The starting design is an antibody Fv set against a trigger factor C-terminal domain-containing protein from the Parcubacteria group; the target sequence may be just one domain of that protein.

Target: MEDVIATYVAELLTKAGIDALPEEFKKDYLQKLRAEVEQRLGIMALGELDEDGLKKFEQIMRENETPDQKMLLEFFNKEIPDFEAKVKKTLAQFSEEFLSSAAKLMDLKKAE

Starting design: VH: QVQLVQSGAEVKKPGASVKVSCKASGYTFTDYYIQWVRQAPGQGLEWMGEINPEFGSTEYTENFKDRVTMTRDTSTSTVYMELSSLRSEDTAVYYCARDLGKSIFFFALGVWGQGTLVTVSS VL: DIQMTQSPSSLSASVGDRVTITCGASENIYRYLNWYQQKPGKAPKLLIYGASILKDGVPSRFSGSGSGTDFTLTISSLQPEDFATYYCQNNLGFGLTFGQGTKVEIK

Here is the predicted structure of the unmutated complex.
């Protein structure tokens, strides 16, 4: 099963031009970047739930010790109006922030 | 079942080093970071750092970065934390911990080792 | 660095009492706040994550609330096994920050 968030993060690293790093470092960095993306999506999703939706979310989490990503995304898609569009907006904002930070780092290296 | 089992208590003199082991079982060892947290007698919890068992990469807090080394052995599913140049204030219980594995939203320390008491005395 | 401040540092209570412990964060941490219980000589035990979600096996007398910078752990009717020290913990991002703890003692 292909991990959509992992694919997004890998493409983001490529866009940032961070290909020169050792492969092991890139994989570790990718895991951390993926966790940041997931947390940003979590902030958006929990913020969009109303009181009933939040109670349903809390029940799912109590009933499922380790709910997988697909289960949670299906829940949010059902409970949050226009969820897919909100995901796209969140990822676009994250991409802009990340690429801006990467460009700033490149400028600092040029100034050395 | 997911479990972290730590090495036994240690008594050390100031200036020595200690190496605490944390053996993981019941899950895919390389899929989760391992956190190290210590607790001095009568005190609260202090995060020391983390290790990615897949690559062996680490991050340490500023307080420990010059004295701590975390390593792992993937063949035995074991993480190690070594603290050097020990002082009496390093007397504490040292815990390893792993998150719940709920990847979308939360890093909560749901699995803890039993703790390893390290006593530093002259 | 996000600072976590618990209140009170300690309290005395009787079995059956309603106990409330607060935790303040120096910055907005949204709902990324965990609560742990620790008994003497034991490892901490996760009670609540995501501010309000009870970990599997935790009794329903425990509840968590809050978001942003202000969070509360409530024990609705204190039981003998609840005398312990409680810690809040920020988990926004990868760095971990614990509150200083709240000791709940027998009155």
């Amino acid at each position: 099963m292909e991990d959509v968030i992992a694919t997004y993060v890998a493409e983001l690293l490529t866009k940032a031009g961070i290909d020169a790093l050792p492969e092991e470092f890139k994989k570790d960095y990718l895991q951390k970047l993926r966790a940041e993306v997931e947390q940003r999506l979590g902030i958006m999703a929990l913020g969009e739930l109303d009181e009933d939706g939040l109670k349903k979310f809390e029940q799912i989490m109590r009933e499922n010790e380790t709910p997988d990503q697909k289960m949670l995304l299906e829940f949010f898609n059902k409970e949050i109006p226009d969820f897919e569009a909100k995901v796209k907006k969140t990822l676009a904002q994250f991409s802009e922030e990340f690429l801006s930070s990467a460009a700033k780092l490149m400028d600092l290296k040029k100034a050395e | 079942q997911v479990q972290l089992v730590q090495s036994g208590a240690e008594v050390k003199k100031p200036g020595a080093s200690v190496k605490v082991s944390c053996k993981a079982s019941g899950y895919t060892f390389t899929d989760y970071y391992i956190q190290w947290v210590r607790q001095a007698p009568g005190q609260g919890l202090e995060w020391m750092g983390e290790i990615n068992p897949e690559f062996g990469s680490t991050e340490y807090t500023e307080n420990f970065k010059d004295r701590v080394t975390m390593t792992r052995d993937t063949s035995t599913s074991t993480v190690y934390m070594e603290l050097s140049s020990l002082r009496s204030e390093d007397t504490a219980v040292y815990y390893c911990a792993r998150d719940l594995g709920k990847s979308i939203f939360f890093f909560a320390l749901g699995v803890w080792g039993q703790g390893t008491l390290v006593t530093v005395s002259s | 660095d996000i600072q976590m401040t618990q209140s009170p540092s300690s309290l005395s209570a009787s079995v059956g009492d309603r106990v409330t412990i607060t935790c303040g964060a120096s910055e907005n941490i949204y709902r990324y706040l965990n609560w742990y219980q620790q008994k003497p000589g034991k490892a901490p035990k996760l009670l609540i994550y995501g501010a309000s979600i009870l970990k599997d096996g935790v009794p329903s007398r425990f509840s968590g609330s809050g978001s942003g910078t202000d969070f509360t752990l409530t024990i609705s009717s204190l039981q003998p096994e609840d005398f312990a020290t409680y810690y809040c913990q920020n988990n926004l991002g990868f760095g971990l920050t614990f509150g200083q703890g709240t000791k709940v003692e027998i009155k």

Numbering runs sequentially along each chain and follows no antibody scheme. Binder residues are labelled heavy or light. All structures here are predicted, and every change in binding is a model's assessment of those structures, with nothing measured.

The Fv lies across a mostly helical surface. CDR-H2 hydrogen-bonds to the target's Asp28 and Gln31, while heavy Glu50 and Glu59 form salt bridges with its Lys32. In CDR-H3, heavy Ile104 and Phe105 meet a hydrophobic patch around target Phe57, Leu72 and Phe76, and heavy Lys102 reaches the loop at target Glu65. The light chain covers the target from Gln39 to Arg62, with further contacts from light Phe94 near target Ala35.

The first candidate, light N91T in CDR-L3, comes out behind the starting design in the prediction. Asn91 hydrogen-bonds to target Gln39 through its backbone, and threonine keeps that bond. Elsewhere, heavy Phe106 gains contact with target Leu46, and light Val58 loses its backbone bond to target Arg62. The unchanged local contact does not explain the loss.

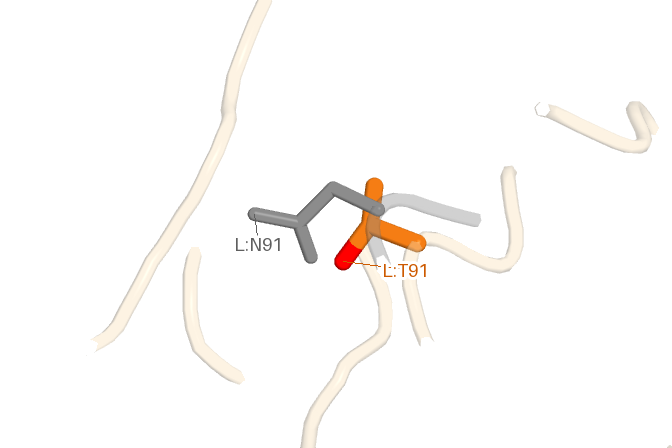
Light N91T, with no target residue near enough to draw; in the close-ups the old side chain is gray, the new one orange and any target residues blue. These views use one predicted model apiece and draw its polar contacts as dashes; only those that persist from model to model count as bonds in the text.

Light R31S, in CDR-L1, gives a large predicted loss. Arg31 lays its long side chain against target Leu46 and Leu54 and ends in a salt bridge with Glu58. Serine has neither the reach nor the charge for this, and the model cannot place the variant with confidence.

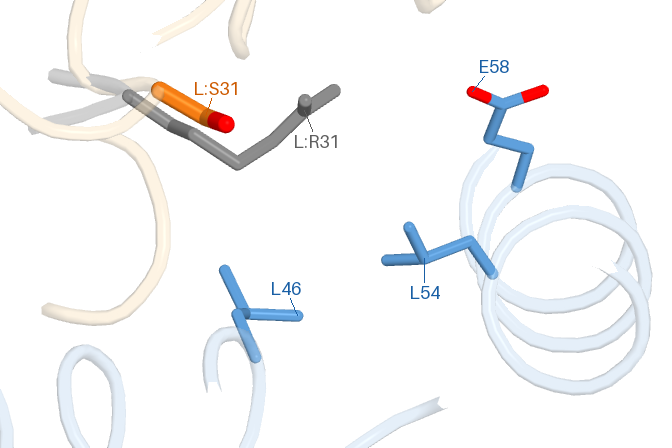
Light R31S beside target Leu46, Leu54 and Glu58.

With heavy I104T, in CDR-H3, predicted affinity is higher. Ile104 rests against target Leu72, whereas the smaller, polar threonine only grazes Glu65 and Thr66 in the target's loop. Heavy Phe106 picks up target Leu46, and the bond from light Val58 to target Arg62 goes. Both changes also accompany light N91T, so they are no clear explanation; isoleucine may simply fit this spot awkwardly. This candidate becomes the working design.

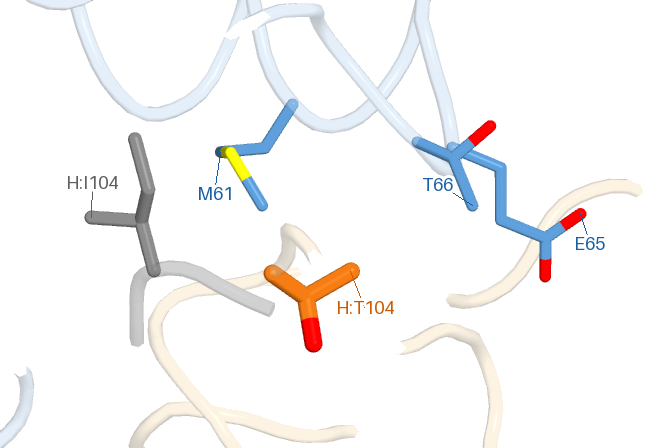
Heavy I104T with target Met61, Glu65 and Thr66, the earlier binder overlaid on the new pose.

Light L92F, in CDR-L3, falls far behind the working design in the prediction. Leu92 sits against target Gln39, between light residues whose backbones bond to that same glutamine. No reliable pose emerges with phenylalanine. A rigid ring may crowd this closely fitted stretch, though that remains an inference.

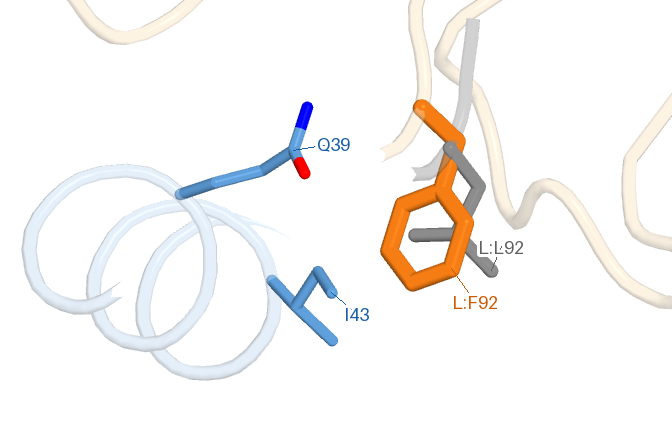
Light L92F next to target Gln39 and Ile43.

For light Y32F, in CDR-L1, predicted affinity is much lower. Tyr32 leans on target Gln39 and Ile43 and hydrogen-bonds to the Gln39 backbone. Phenylalanine keeps the ring but lacks the hydroxyl, and the variant's placement becomes uncertain. This suggests that a polar tip matters here.

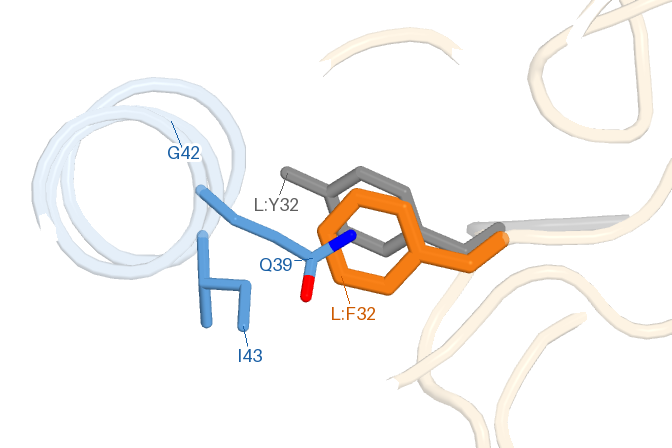
Light Y32F with target Gln39, Gly42 and Ile43, the variant overlaid on the earlier design's pose.

Light Y32E, at the same position, is a predicted loss. Glutamate still touches target Gln39 and Ile43 and hydrogen-bonds to Gln39, though no longer to its backbone. The pose shifts: heavy Phe105 leaves target Leu46 and Phe57, and light Tyr49 loses a bond to the backbone of target Met61. Taken together, the two swaps suggest that a polar group preserves part of tyrosine's role, while ring and hydroxyl together serve best. Tyr32 stays.

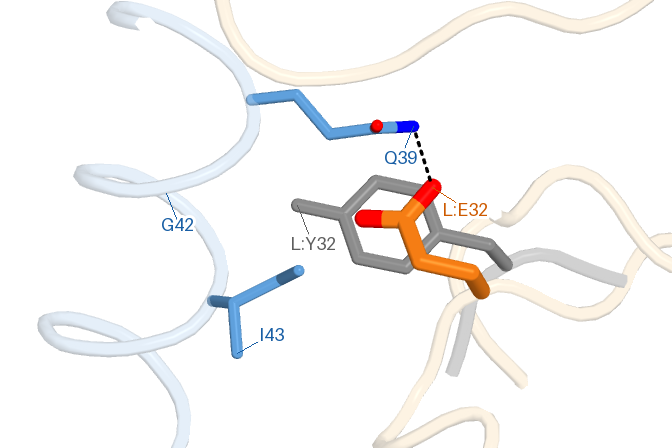
Light Y32E among target Gln39, Gly42 and Ile43.

Heavy T104L comes out ahead in the prediction. Where threonine only brushes the target's loop, leucine reaches target Phe76. Heavy Lys102 also recovers its contact with target Glu65 and its bonds to the backbone of Asn64 and Glu65, although heavy Phe105 loses target Leu46 and Phe57, and light Tyr49 loses its bond to target Met61. Leucine branches farther from the backbone than isoleucine or threonine, so shape may matter as much as hydrophobicity. The working design now carries Leu104.

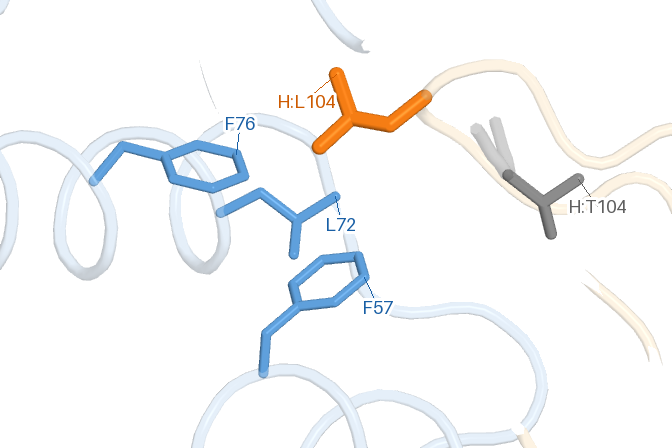
Heavy T104L near target Phe57, Leu72 and Phe76, the earlier binder overlaid on the new pose.

A large predicted loss follows heavy G101N in CDR-H3. Gly101 has no lasting contact with the target, and asparagine makes only a glancing one with Glu65 and Thr66. Meanwhile, neighbouring heavy Lys102 loses its bonds to the target's loop backbone, and heavy Glu54 loses its bond to target Gln31. Glycine probably allows a turn or a close approach that a side chain disturbs.

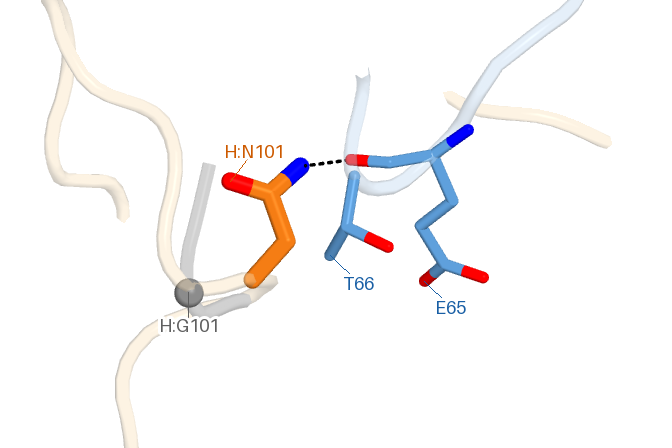
Heavy G101N beside target Glu65 and Thr66.

Light S52D, in CDR-L2, leaves predicted affinity far lower. Ser52 hydrogen-bonds to target Glu58, and with aspartate the model finds no pose it trusts. The likely cause is that a hydrogen-bond donor gives way to a negative charge directly beside the target's own carboxylate.

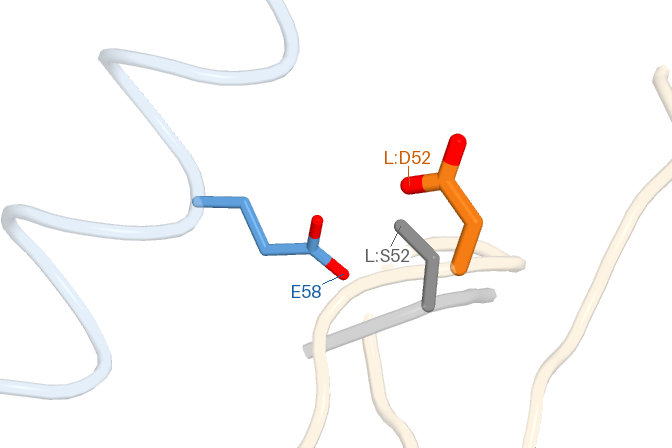
Light S52D facing target Glu58.

Heavy L104W comes out behind in the prediction. Leucine touches target Phe76, while tryptophan spreads across Ile5, Glu38, Leu41, Gly42, Leu72, Leu73 and Phe76. Heavy Phe105 regains target Phe57, and light Phe94 loses target Lys32. The broader contact brings no benefit, perhaps because fitting so large a ring strains the loop or the surrounding interface. Leu104 is kept.

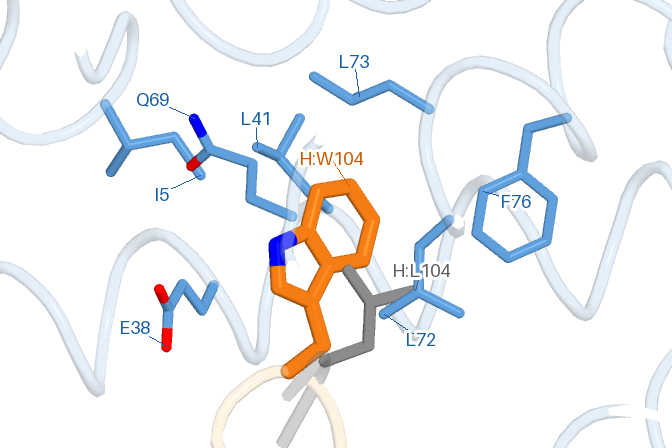
Heavy L104W among target Ile5, Glu38, Leu41, Gln69, Leu72, Leu73 and Phe76.

The prediction puts light R31I far behind. Isoleucine could in principle offer a hydrophobic surface to target Leu46 and Leu54, but it is shorter than arginine and cannot pair with Glu58. As with serine, the pose is left unresolved. Both results point to a need for arginine's length, its charge or both.

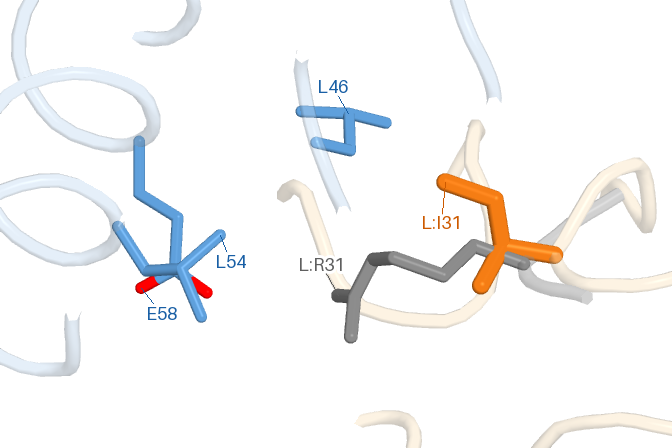
Light R31I with target Leu46, Leu54 and Glu58.

Predicted affinity is lower with heavy F105L in CDR-H3. In the working design, Phe105 lies along target Glu38, Gln39, Leu41 and Gly42, and its backbone bonds to Gln39. Leucine keeps Gly42 but moves toward Leu46 and Phe57, giving up that bond. The broad ring may be what holds this part of the loop against the helix.

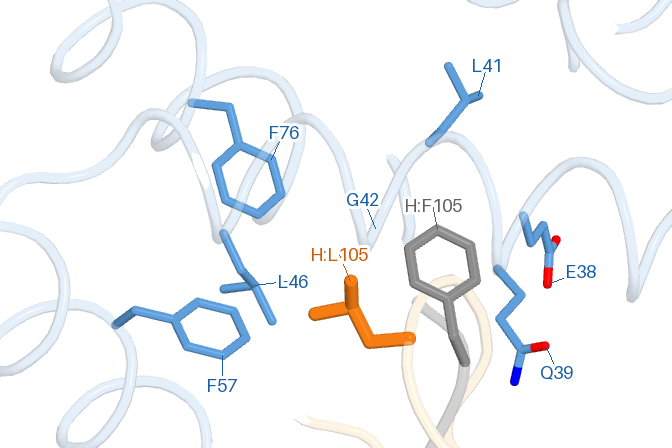
Heavy F105L with target Glu38, Gln39, Leu41, Gly42, Leu46, Phe57 and Phe76.

One position along, heavy F106I brings a predicted loss. Phe106 nestles against target Leu46 and Phe57, whereas isoleucine holds no stable contact with the target. Heavy Lys102 also stops resting against target Glu65. Hydrophobicity alone seems insufficient here, and the ring's reach is probably needed.

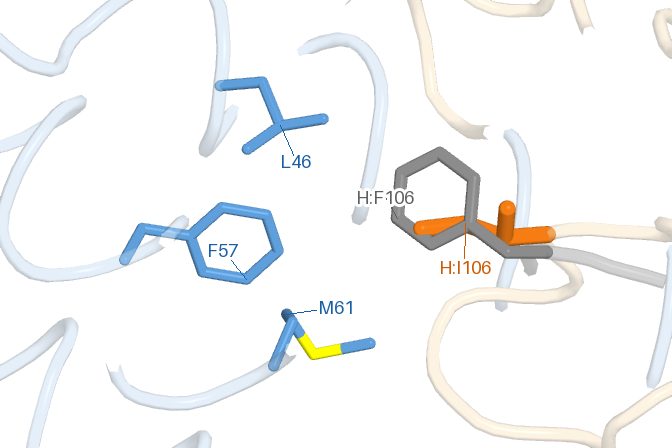
Heavy F106I near target Leu46, Phe57 and Met61.

Heavy K102L, in CDR-H3, yields a predicted gain. Lys102 touches target Met61 and Glu65 and bonds to the backbone of Asn64 and Glu65; leucine retains only the contact with Glu65. The contacts alone do not account for the improvement. One possibility is that partly burying a flexible, charged lysine costs more than its hydrogen bonds repay. Leu102 joins Leu104 in the working design.

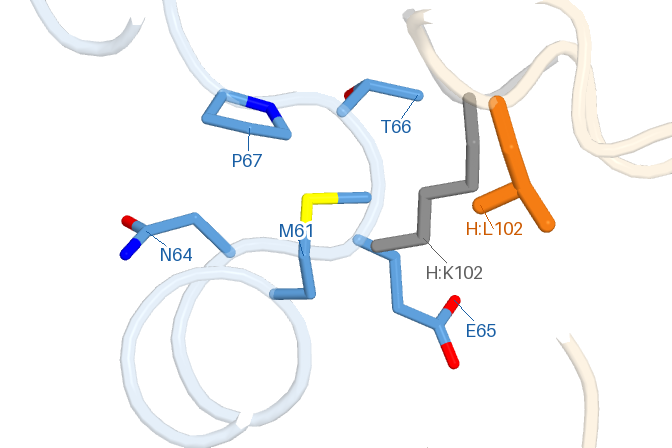
Heavy K102L beside target Met61, Asn64, Glu65, Thr66 and Pro67.

On this new background, heavy F105L comes out behind in the prediction. Phe105 now lies against target Ala35 and Gln39. Leucine touches Ala35 and Glu38 and this time keeps the backbone bond to Gln39, while heavy Leu102 loses target Glu65. Since leucine trails with or without the bond, the ring's size or shape is the likelier common factor.

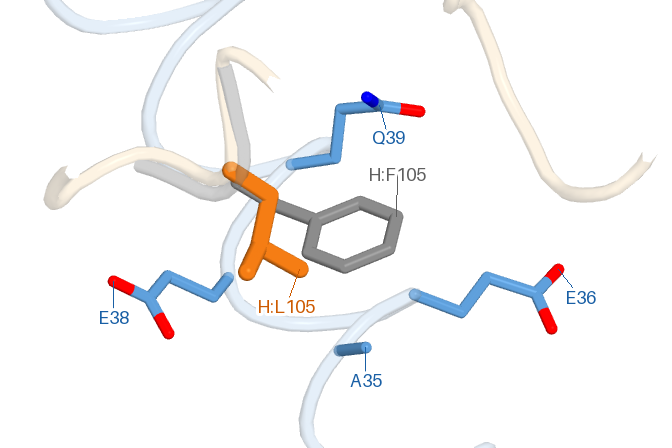
Heavy F105L with target Ala35, Glu36, Glu38 and Gln39.

Light N91T, applied to the current working design, leaves predicted affinity about level. The backbone bond to target Gln39 again survives. Heavy Phe105 adds a backbone bond to target Glu38, light Lys55 a salt bridge with target Glu65, and light Phe94 a contact with target Glu36, all without a net gain. The swap's effect seems to depend on its background, and Asn91 stays.

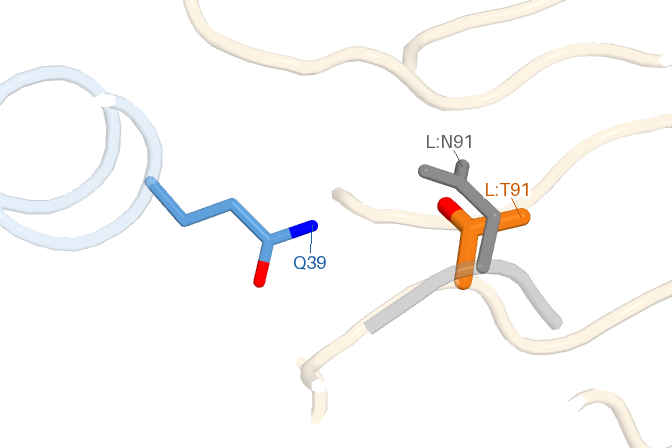
Light N91T beside target Gln39.

The best design overall carries heavy K102L and I104L, the latter reached by way of threonine, with the light chain unchanged. It comes out far ahead of the start in the prediction, and its interface is modelled with confidence.

Final design: VH: QVQLVQSGAEVKKPGASVKVSCKASGYTFTDYYIQWVRQAPGQGLEWMGEINPEFGSTEYTENFKDRVTMTRDTSTSTVYMELSSLRSEDTAVYYCARDLGLSLFFFALGVWGQGTLVTVSS VL: DIQMTQSPSSLSASVGDRVTITCGASENIYRYLNWYQQKPGKAPKLLIYGASILKDGVPSRFSGSGSGTDFTLTISSLQPEDFATYYCQNNLGFGLTFGQGTKVEIK

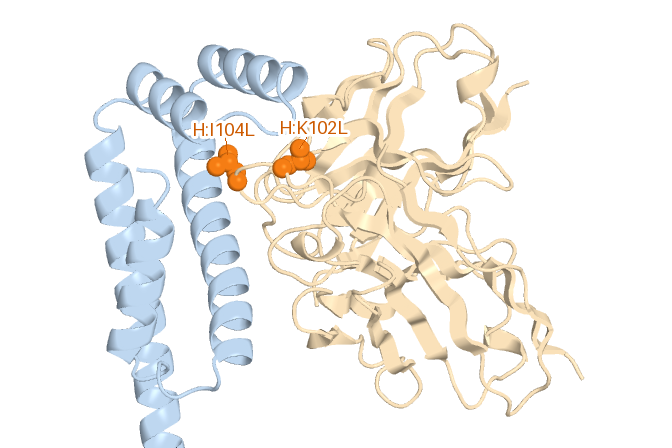
The final complex, with the target pale blue, the binder pale orange and the side chains that differ from the start as orange spheres.

Against this target, the predictions favor a hydrophobic CDR-H3 with well-fitted side chains. Leucine is the best residue tried at heavy 104, where it finally meets target Gly42, Phe57 and Phe76, and it is preferred to lysine at heavy 102, beside target Glu65. Phenylalanine is favored at heavy 105, along target Ala35 and Gln39, and at heavy 106, against target Leu46 and Phe57. Heavy 101 is best left as glycine.

On the light chain, the predictions favor long, positive Arg31 and the small donor Ser52 at target Glu58, with Tyr32 and Leu92 around target Gln39. The CDR-H2 contacts with target Asp28, Gln31 and Lys32 largely persist, but no swap tests them. The changes to avoid, on this computed evidence, are an acid facing target Glu58, a short uncharged residue at light 31, loss of the ring or hydroxyl at light 32, aliphatic replacements at heavy 105 and 106, and extra bulk at light 92, heavy 101 or, beyond leucine, heavy 104.